# Side-chain swaps in a minibinder against a Eubacteriales response regulator

## The starting design

The target is a response regulator from Eubacteriales, possibly one domain of it, and the binder is a 66-residue miniprotein. All structures and binding effects described here are computed, not measured.

Target sequence: MDLYSIILVDDEEEVRKSIIKKIEWQSAGFKVVGDAENGEDAIEKIEVLEPDVVLTDIRMPYMDGLALAEKIRQRYPSMKVVIFSGYDDFEYAQKAIKLNVTEYILKPVNVEELTSILKRIKSNLDREIEEKRNINRLRGKLQKEPSCIPGAVL

Starting binder: SLGFQRINLRAQVYVLEQMSEAERERVFRKERRNGVRVAAINDPDVDPEEARRAARAFVERVLRLQ

This is the structural model for those sequences.
């Protein structure tokens, strides 16, 4: 089974390095294909790398994590966005619902907690792929057997 | 201590929206003071009424913290 790809976005380099180093990404079903220091940098890398998941901090200079999530939703509606936020960012949580982000994670989160979240996201991605395969199988059966279509029995 | 909590994103926001800004800040302050960590999950498969009850119960437990 192939690994899903992730880009990590956070304006604090030491935080990015620590997260990348401490997580057992492969055992959670992921590979880190890039990182970015702000939303504008992230957009450029997303265009090239087309990750399955973007993990972003919410408070960043120039383009914040919600502005990034909005652009991703517009251009890449299947791409999953996970936002990290602080305790007192209720207004951001309201906006995250409007943008239909996948996850909204309060800081601080330790390695074990983040790993558990990643495994759940992997499970959801696996389920989405399987659901798409089932739909395609049903469409194949309908093309093969047109007489099974209700209108054909008239 | 409540530790790490996973709650439904929409339900948590729904409950917090019913509170005043001052009451919400009290909840957040108590969470910070007590090291409560929250992952708000956007899961469409959860029963909204059950999720809202769980979110209310969580907020009430937070308010009982020192």
């Amino acid at each position: 089974m192939d690994l899903y790809s992730i880009i990590l976005v956070d304006d604090e380099e030491e935080v990015r390095k620590s997260i990348i180093k401490k997580i057992e990404w492969q055992s959670a079903g992921f590979k880190v294909v890039g990182d970015a220091e702000n939303g504008e940098d992230a957009i450029e890398k997303i265009e090239v790398l087309e990750p399955d998941v973007v993990l972003t901090d919410i408070r960043m200079p120039y383009m914040d994590g919600l502005a990034l999530a909005e652009k991703i939703r517009q251009r890449y509606p299947s791409m999953k966005v996970v936002i990290f936020s602080g305790y007192d960012d209720f207004e951001y949580a309201q906006k995250a619902i409007k943008l239909n982000v996948t996850e909204y994670i309060l800081k601080p989160v330790n390695v074990e907690e983040l790993t558990s979240i990643l495994k759940r996201i992997k499970s959801n991605l696996d389920r989405e792929i399987e659901e798409k395969r089932n739909i395609n199988r049903l469409r194949g059966k309908l093309q093969k057997e047109p007489s099974c279509i209700p209108g054909a029995v008239l | 201590s409540l530790g790490f909590q996973r709650i439904n994103l929409r339900a948590q926001v729904y409950v917090l929206e019913q509170m005043s800004e001052a009451e919400r800040e009290r909840v957040f302050r108590k969470e910070r003071r007590n090291g409560v960590r929250v992952a708000a999950i956007n899961d469409p498969d959860v029963d909204p009424e059950e999720a809202r009850r769980a979110a209310r119960a969580f907020v009430e437990r937070v308010l009982r913290l020192q």

The binder's second strand pairs with a target strand, Val38 and Ala40 making backbone hydrogen bonds to the target's Leu106 and Tyr104. Its first helix lies against the target helix bearing Phe90, Ala93, Gln94 and Ile97, while its second meets Phe90 and the loop residues Tyr87 and Asp88. The binder's Phe4, Arg37 and Ile41 reach another target helix, carrying Glu113, Ile117 and Arg120.

Each round modifies the incumbent, the best design so far, and is compared with it.

## Around the target's Phe90 and the flanking loops

Round 1 puts tryptophan in place of the binder's Arg24, and predicted affinity falls. Arginine rests against the target's Phe90, whereas the variant cannot be placed on the target with confidence. A rigid double ring may fit poorly where a flexible, charged chain lay.

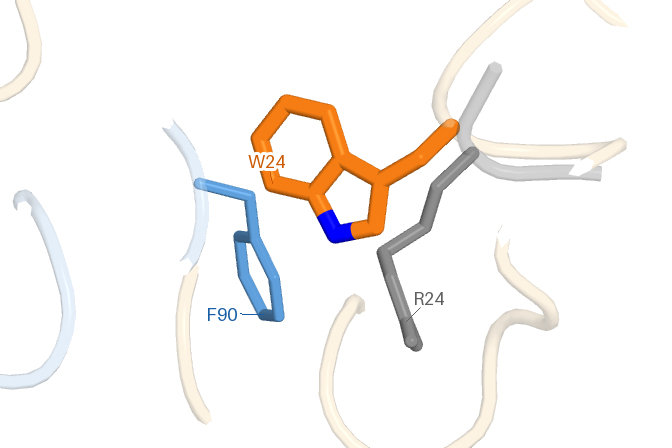
Tryptophan in place of Arg24 near the target's Phe90, laid onto the earlier pose, with the old side chain gray, the new one orange and target residues blue. Each close-up shows one of several predicted models, with close polar atoms joined by dashes; the description keeps to bonds found in a majority of the models.

With asparagine in place of Leu16 and threonine in place of Asp45 in round 2, the modelled interface deteriorates. No reliable pose emerges. Leucine gives the target's Phe90 a nonpolar partner, while Asp45 only grazes the target's Arg127. Losing the leucine is the more obvious suspect, but the swaps are not tested separately.

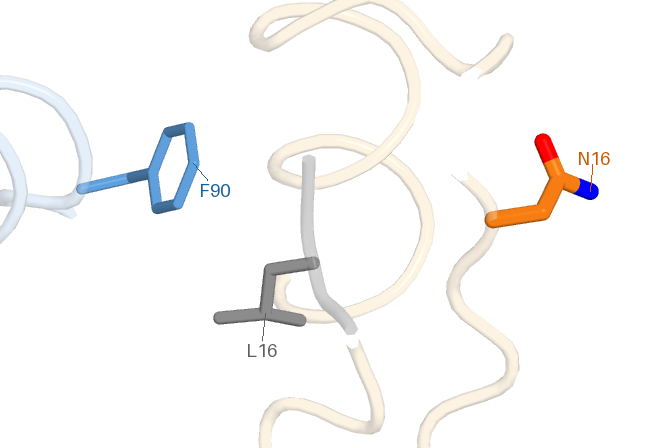
Asparagine in place of Leu16 near the target's Phe90, laid onto the earlier pose.

Round 3 combines glycine in place of Glu31 with aspartate in place of Asn42. Predicted affinity decreases, and the binder's position becomes uncertain. Glu31 lies against the target's Tyr87, and Asn42 hydrogen-bonds to the target's Asn100 and the backbone of Val101 and Thr102. Glycine tends to loosen helices and aspartate lacks asparagine's side-chain hydrogen-bond donor, so either could contribute.

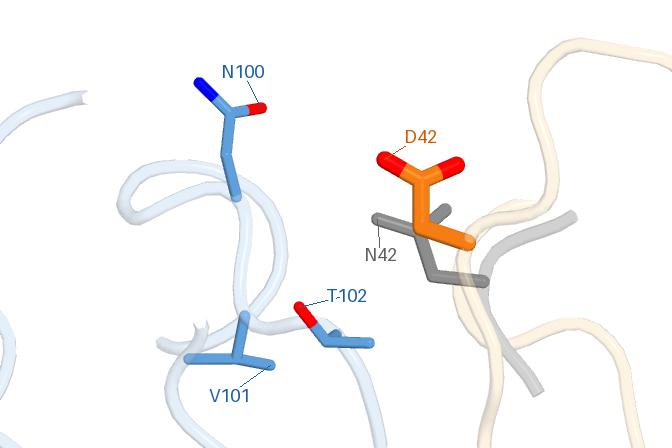
Aspartate in place of Asn42, with the target's Asn100, Val101 and Thr102.

## Beside the target's Ile117

Isoleucine in place of Phe4, in round 4, makes predicted affinity fall. The phenylalanine covers the target's Glu113 and Ile117, and without it no dependable complex is modelled. Hydrophobicity alone seems insufficient here; the ring's reach or flat shape may matter.

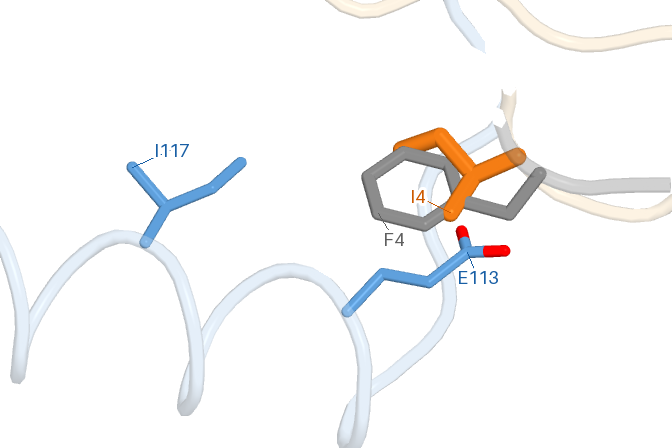
Isoleucine in place of Phe4, with the target's Glu113 and Ile117.

Round 5 tries leucine in place of Ala39, and the modelled interface deteriorates. Alanine sits within the pairing strand, just brushing the target's Tyr104 and Ile117. The variant has no trustworthy pose, perhaps because leucine needs more room than the paired strands allow.

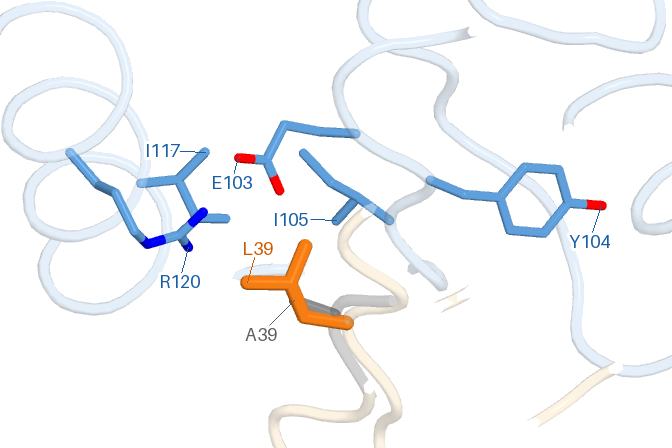
Leucine in place of Ala39, with the target's Glu103, Tyr104, Ile105, Ile117 and Arg120.

## The target's Phe90 helix and neighbouring strand

When round 6 puts glutamate in place of Leu9, predicted affinity decreases. Leucine contacts the target's Ile97, and the variant's placement is unresolved. Pressing a carboxylate against this nonpolar surface would probably cost it water without offering a charged partner.

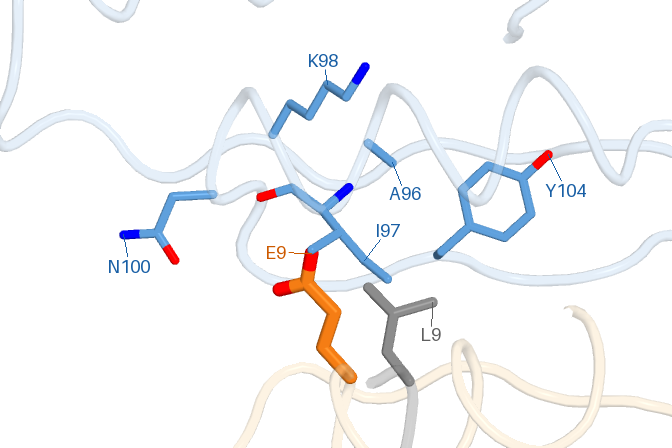
Glutamate in place of Leu9, laid onto the earlier pose, with the target's Ala96, Ile97, Lys98, Asn100 and Tyr104.

Round 7 pairs histidine in place of Arg24 with serine in place of Ala40. Predicted affinity falls, again without a credible pose. Histidine cannot match arginine's long chain beside the target's Phe90, and serine adds a small polar group where the binder's backbone pairs with the target's Tyr104. Their effects cannot be separated.

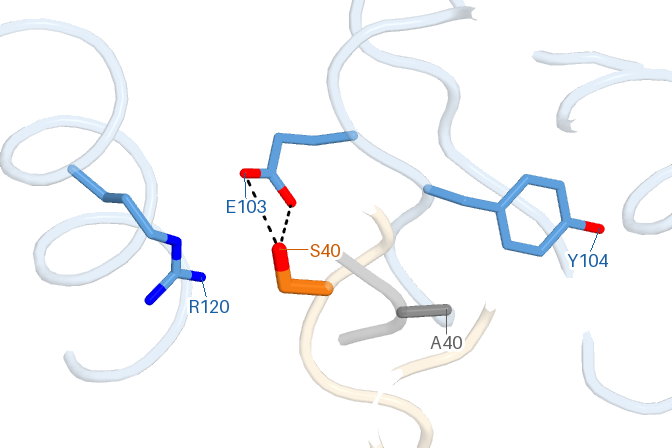
Serine in place of Ala40, with the target's Glu103, Tyr104 and Arg120.

## The target's Tyr87–Phe90 segment

Round 8 introduces serine in place of Glu17 and tyrosine in place of Phe28, and the modelled interface improves. Serine gives up glutamate's hydrogen bond to the target's Gln94 and only skims Phe90. Tyrosine keeps the ring contacts with the target's Asp88 and Phe90, leaves Tyr87, and adds a hydrogen bond to the Phe90 backbone.

Elsewhere, the binder's Arg32 forms a salt bridge with the target's Asp88, its Arg6 meets the target's Arg120, and its Glu31 leaves the target's Tyr87. The new hydroxyl is a plausible source of the gain, though neither swap is isolated. Both carry forward.

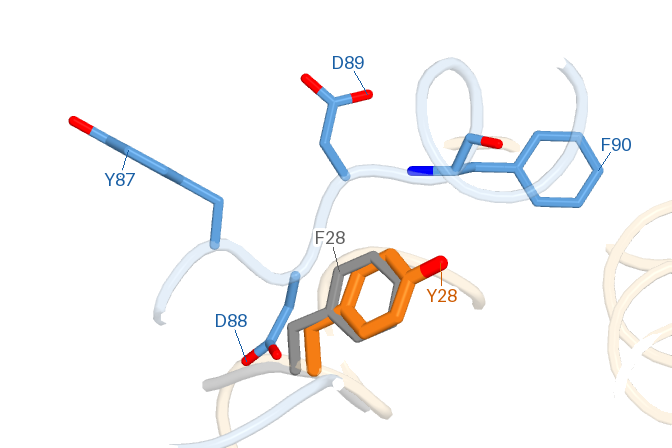
Tyrosine in place of Phe28, with the target's Tyr87, Asp88, Asp89 and Phe90.

With methionine in place of Glu31 in round 9, predicted affinity rises. In the incumbent, the glutamate sits near the like-charged Asp88 of the target. Methionine presumably relieves that repulsion while retaining a long side chain, which settles against the target's Tyr87. The binder's Arg37 also gains contact with the target's Pro108. The swap is kept.

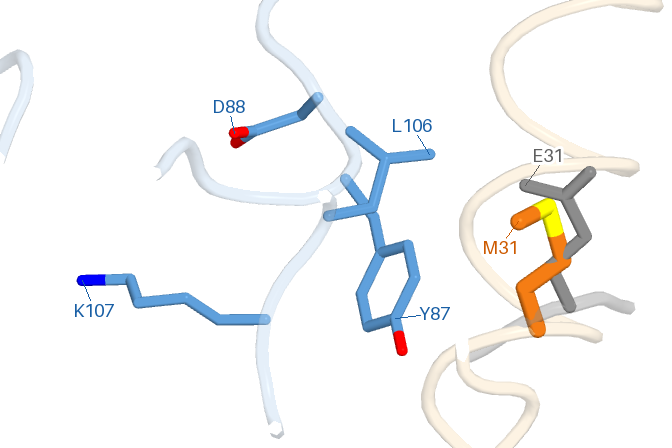
Methionine in place of Glu31, with the target's Tyr87, Asp88, Leu106 and Lys107.

Round 10 puts tyrosine in place of Ala40, and predicted affinity increases sharply. Alanine already touches the target's Tyr104 and bonds to its backbone. Tyrosine preserves both interactions and extends to the target's Asp88, lying against it and forming a hydrogen bond. The ring appears to fill available space while carrying a hydroxyl farther than serine could. This design becomes the incumbent.

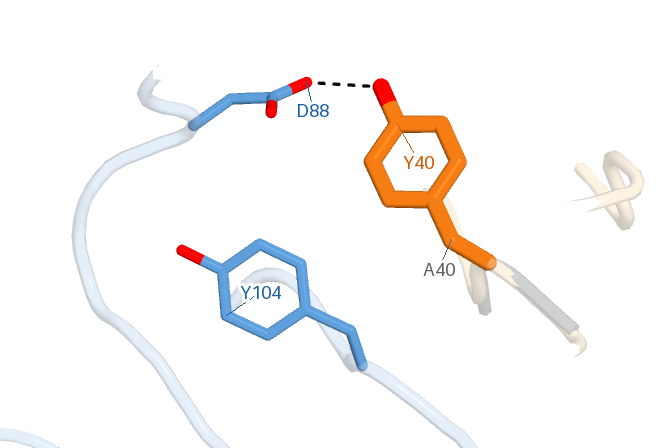
Tyrosine in place of Ala40, with the target's Asp88 and Tyr104.

## Along the binder's first helix

Arginine in place of Val13, in round 11, makes the modelled interface deteriorate. Valine nestles among the target's Phe90, Ala93 and Ile97; arginine trades Ala93 for Gln94. The binder's Leu9 loses the target's Ala96, and its Tyr40 shifts from the target's Asp88 to Leu106. Although a salt bridge returns between the binder's Arg32 and Asp88, the long, charged replacement seems to disturb a close nonpolar fit.

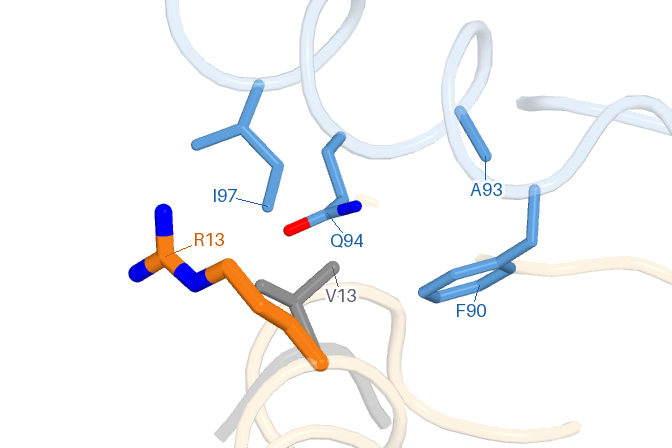
Arginine in place of Val13, with the target's Phe90, Ala93, Gln94 and Ile97.

Round 12 brings tyrosine in place of Leu9 and methionine in place of Leu16. Predicted affinity falls steeply. Methionine retains leucine's contact with the target's Phe90. Tyrosine keeps the target's Ala96 and Ile97, adds Ala93 and Tyr104, and hydrogen-bonds to the Ala93 backbone. The binder's Tyr40, however, stops packing against the target's Asp88. The larger ring may displace its neighbours, but methionine's share is unknown.

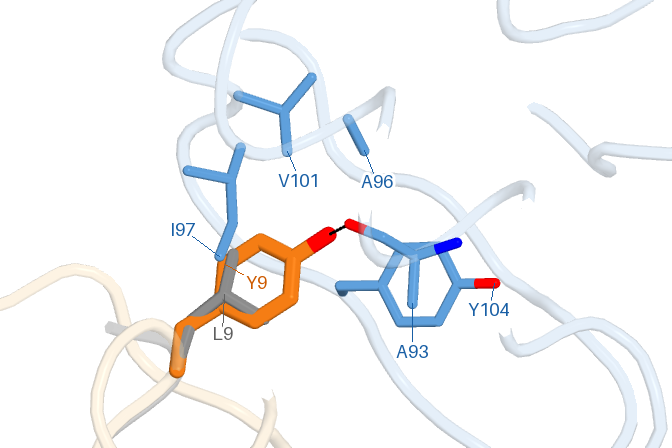
Tyrosine in place of Leu9, with the target's Ala93, Ala96, Ile97, Val101 and Tyr104.

## The binder's second helix and pairing strand

With tryptophan in place of Tyr28 in round 13, predicted affinity is essentially unchanged. Tryptophan keeps the target's Asp88 and gains Tyr87, but loses Asp89, Phe90 and the backbone hydrogen bond. Its broader ring may compensate, which suggests that this bond is dispensable. The incumbent keeps tyrosine.

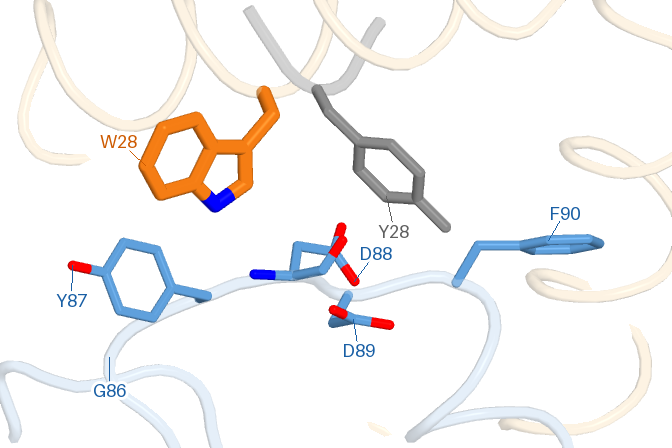
Tryptophan in place of Tyr28, with the target's Gly86, Tyr87, Asp88, Asp89 and Phe90.

Round 14 tests arginine in place of Met31 with asparagine in place of Arg37, and predicted affinity decreases. Methionine now rests on the target's Asp88; arginine forms a salt bridge there and touches the target's Leu106. Asparagine reduces Arg37's salt bridge with the target's Glu113 to a hydrogen bond. One charge pair thus replaces another, and the contacts do not reveal which swap is costly.

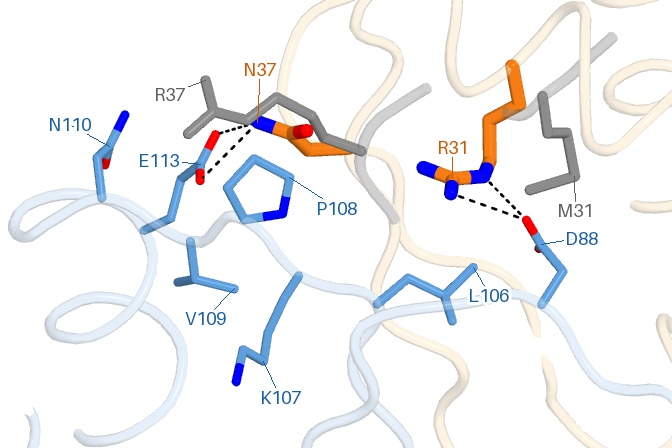
Asparagine in place of Arg37 and arginine in place of Met31, with the target's Asp88, Leu106, Lys107, Pro108, Val109, Asn110 and Glu113.

## The target's Phe90 and Ile97

Phenylalanine in place of Arg24, in round 15, makes the modelled interface deteriorate severely. Both side chains contact the target's Phe90. In the variant, however, the binder's Tyr28 loses the target's Asp89 and its bond to the Phe90 backbone, and the binder's Tyr40 loses its bond to the target's Asp88. New contacts with the target's Tyr87 and Gln94 do not offset the decline. Together with the tryptophan and histidine variants, this suggests that rings suit the position less well than arginine.

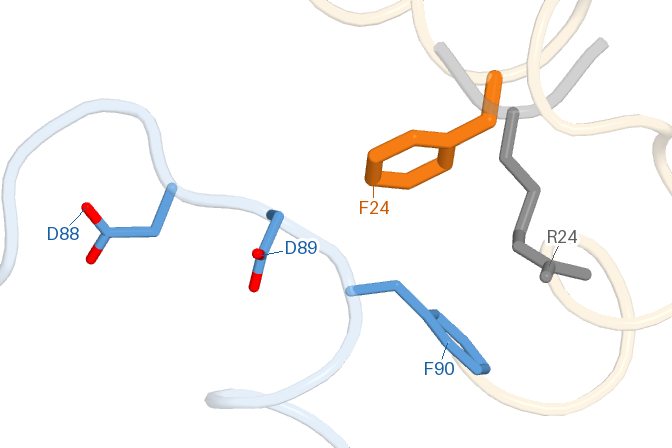
Phenylalanine in place of Arg24, with the target's Asp88, Asp89 and Phe90.

Round 16 puts phenylalanine in place of Leu9, and predicted affinity decreases markedly. The ring extends leucine's contacts with the target's Ala96 and Ile97 to Ala93, Val101 and Tyr104. Meanwhile, the binder's Tyr28 and Tyr40 lose their hydrogen bonds to the target's Phe90 backbone and Asp88, respectively. As with tyrosine here, extra local contact seems to come at the expense of the wider fit.

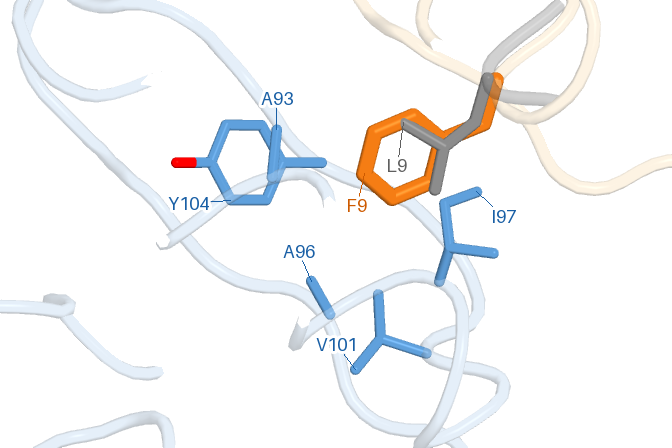
Phenylalanine in place of Leu9, with the target's Ala93, Ala96, Ile97, Val101 and Tyr104.

## What the target wants from a binder

The best design is the one from round 10, carrying Ser17, Tyr28, Met31 and Tyr40. Its interface is modelled with confidence, and its predicted affinity is far above that of the starting design.

Final binder: SLGFQRINLRAQVYVLSQMSEAERERVYRKMRRNGVRVAYINDPDVDPEEARRAARAFVERVLRLQ

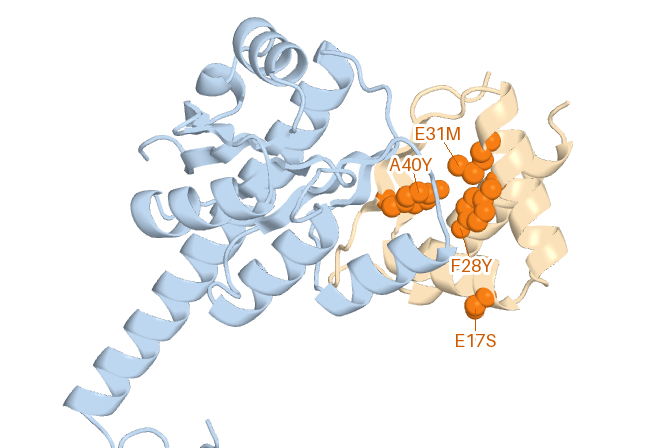
The whole final complex, with the target pale blue, the binder pale orange and side chains that differ from the start as orange spheres.

The predictions favor a binder strand paired with the target's Tyr104 and Leu106, with a small residue at position 39 and tyrosine at 40 reaching the target's Asp88. Near that aspartate, they favor methionine over glutamate at binder position 31 and accept tyrosine or tryptophan at 28.

Against the target's Phe90–Ile97 surface, they favor modest aliphatic side chains at binder positions 9 and 13 and arginine at 24. The binder's Phe4 is worth keeping over the target's Ile117. Binder residues Leu16, Arg37 and Asn42 also carry the modelled interface, though they are changed only alongside other swaps.

The predictions argue against rings at binder positions 9 and 24, glutamate at 9, arginine at 13 and added bulk at 39. Extra contacts at one position deserve caution whenever they pull Tyr40 away from the target's Asp88.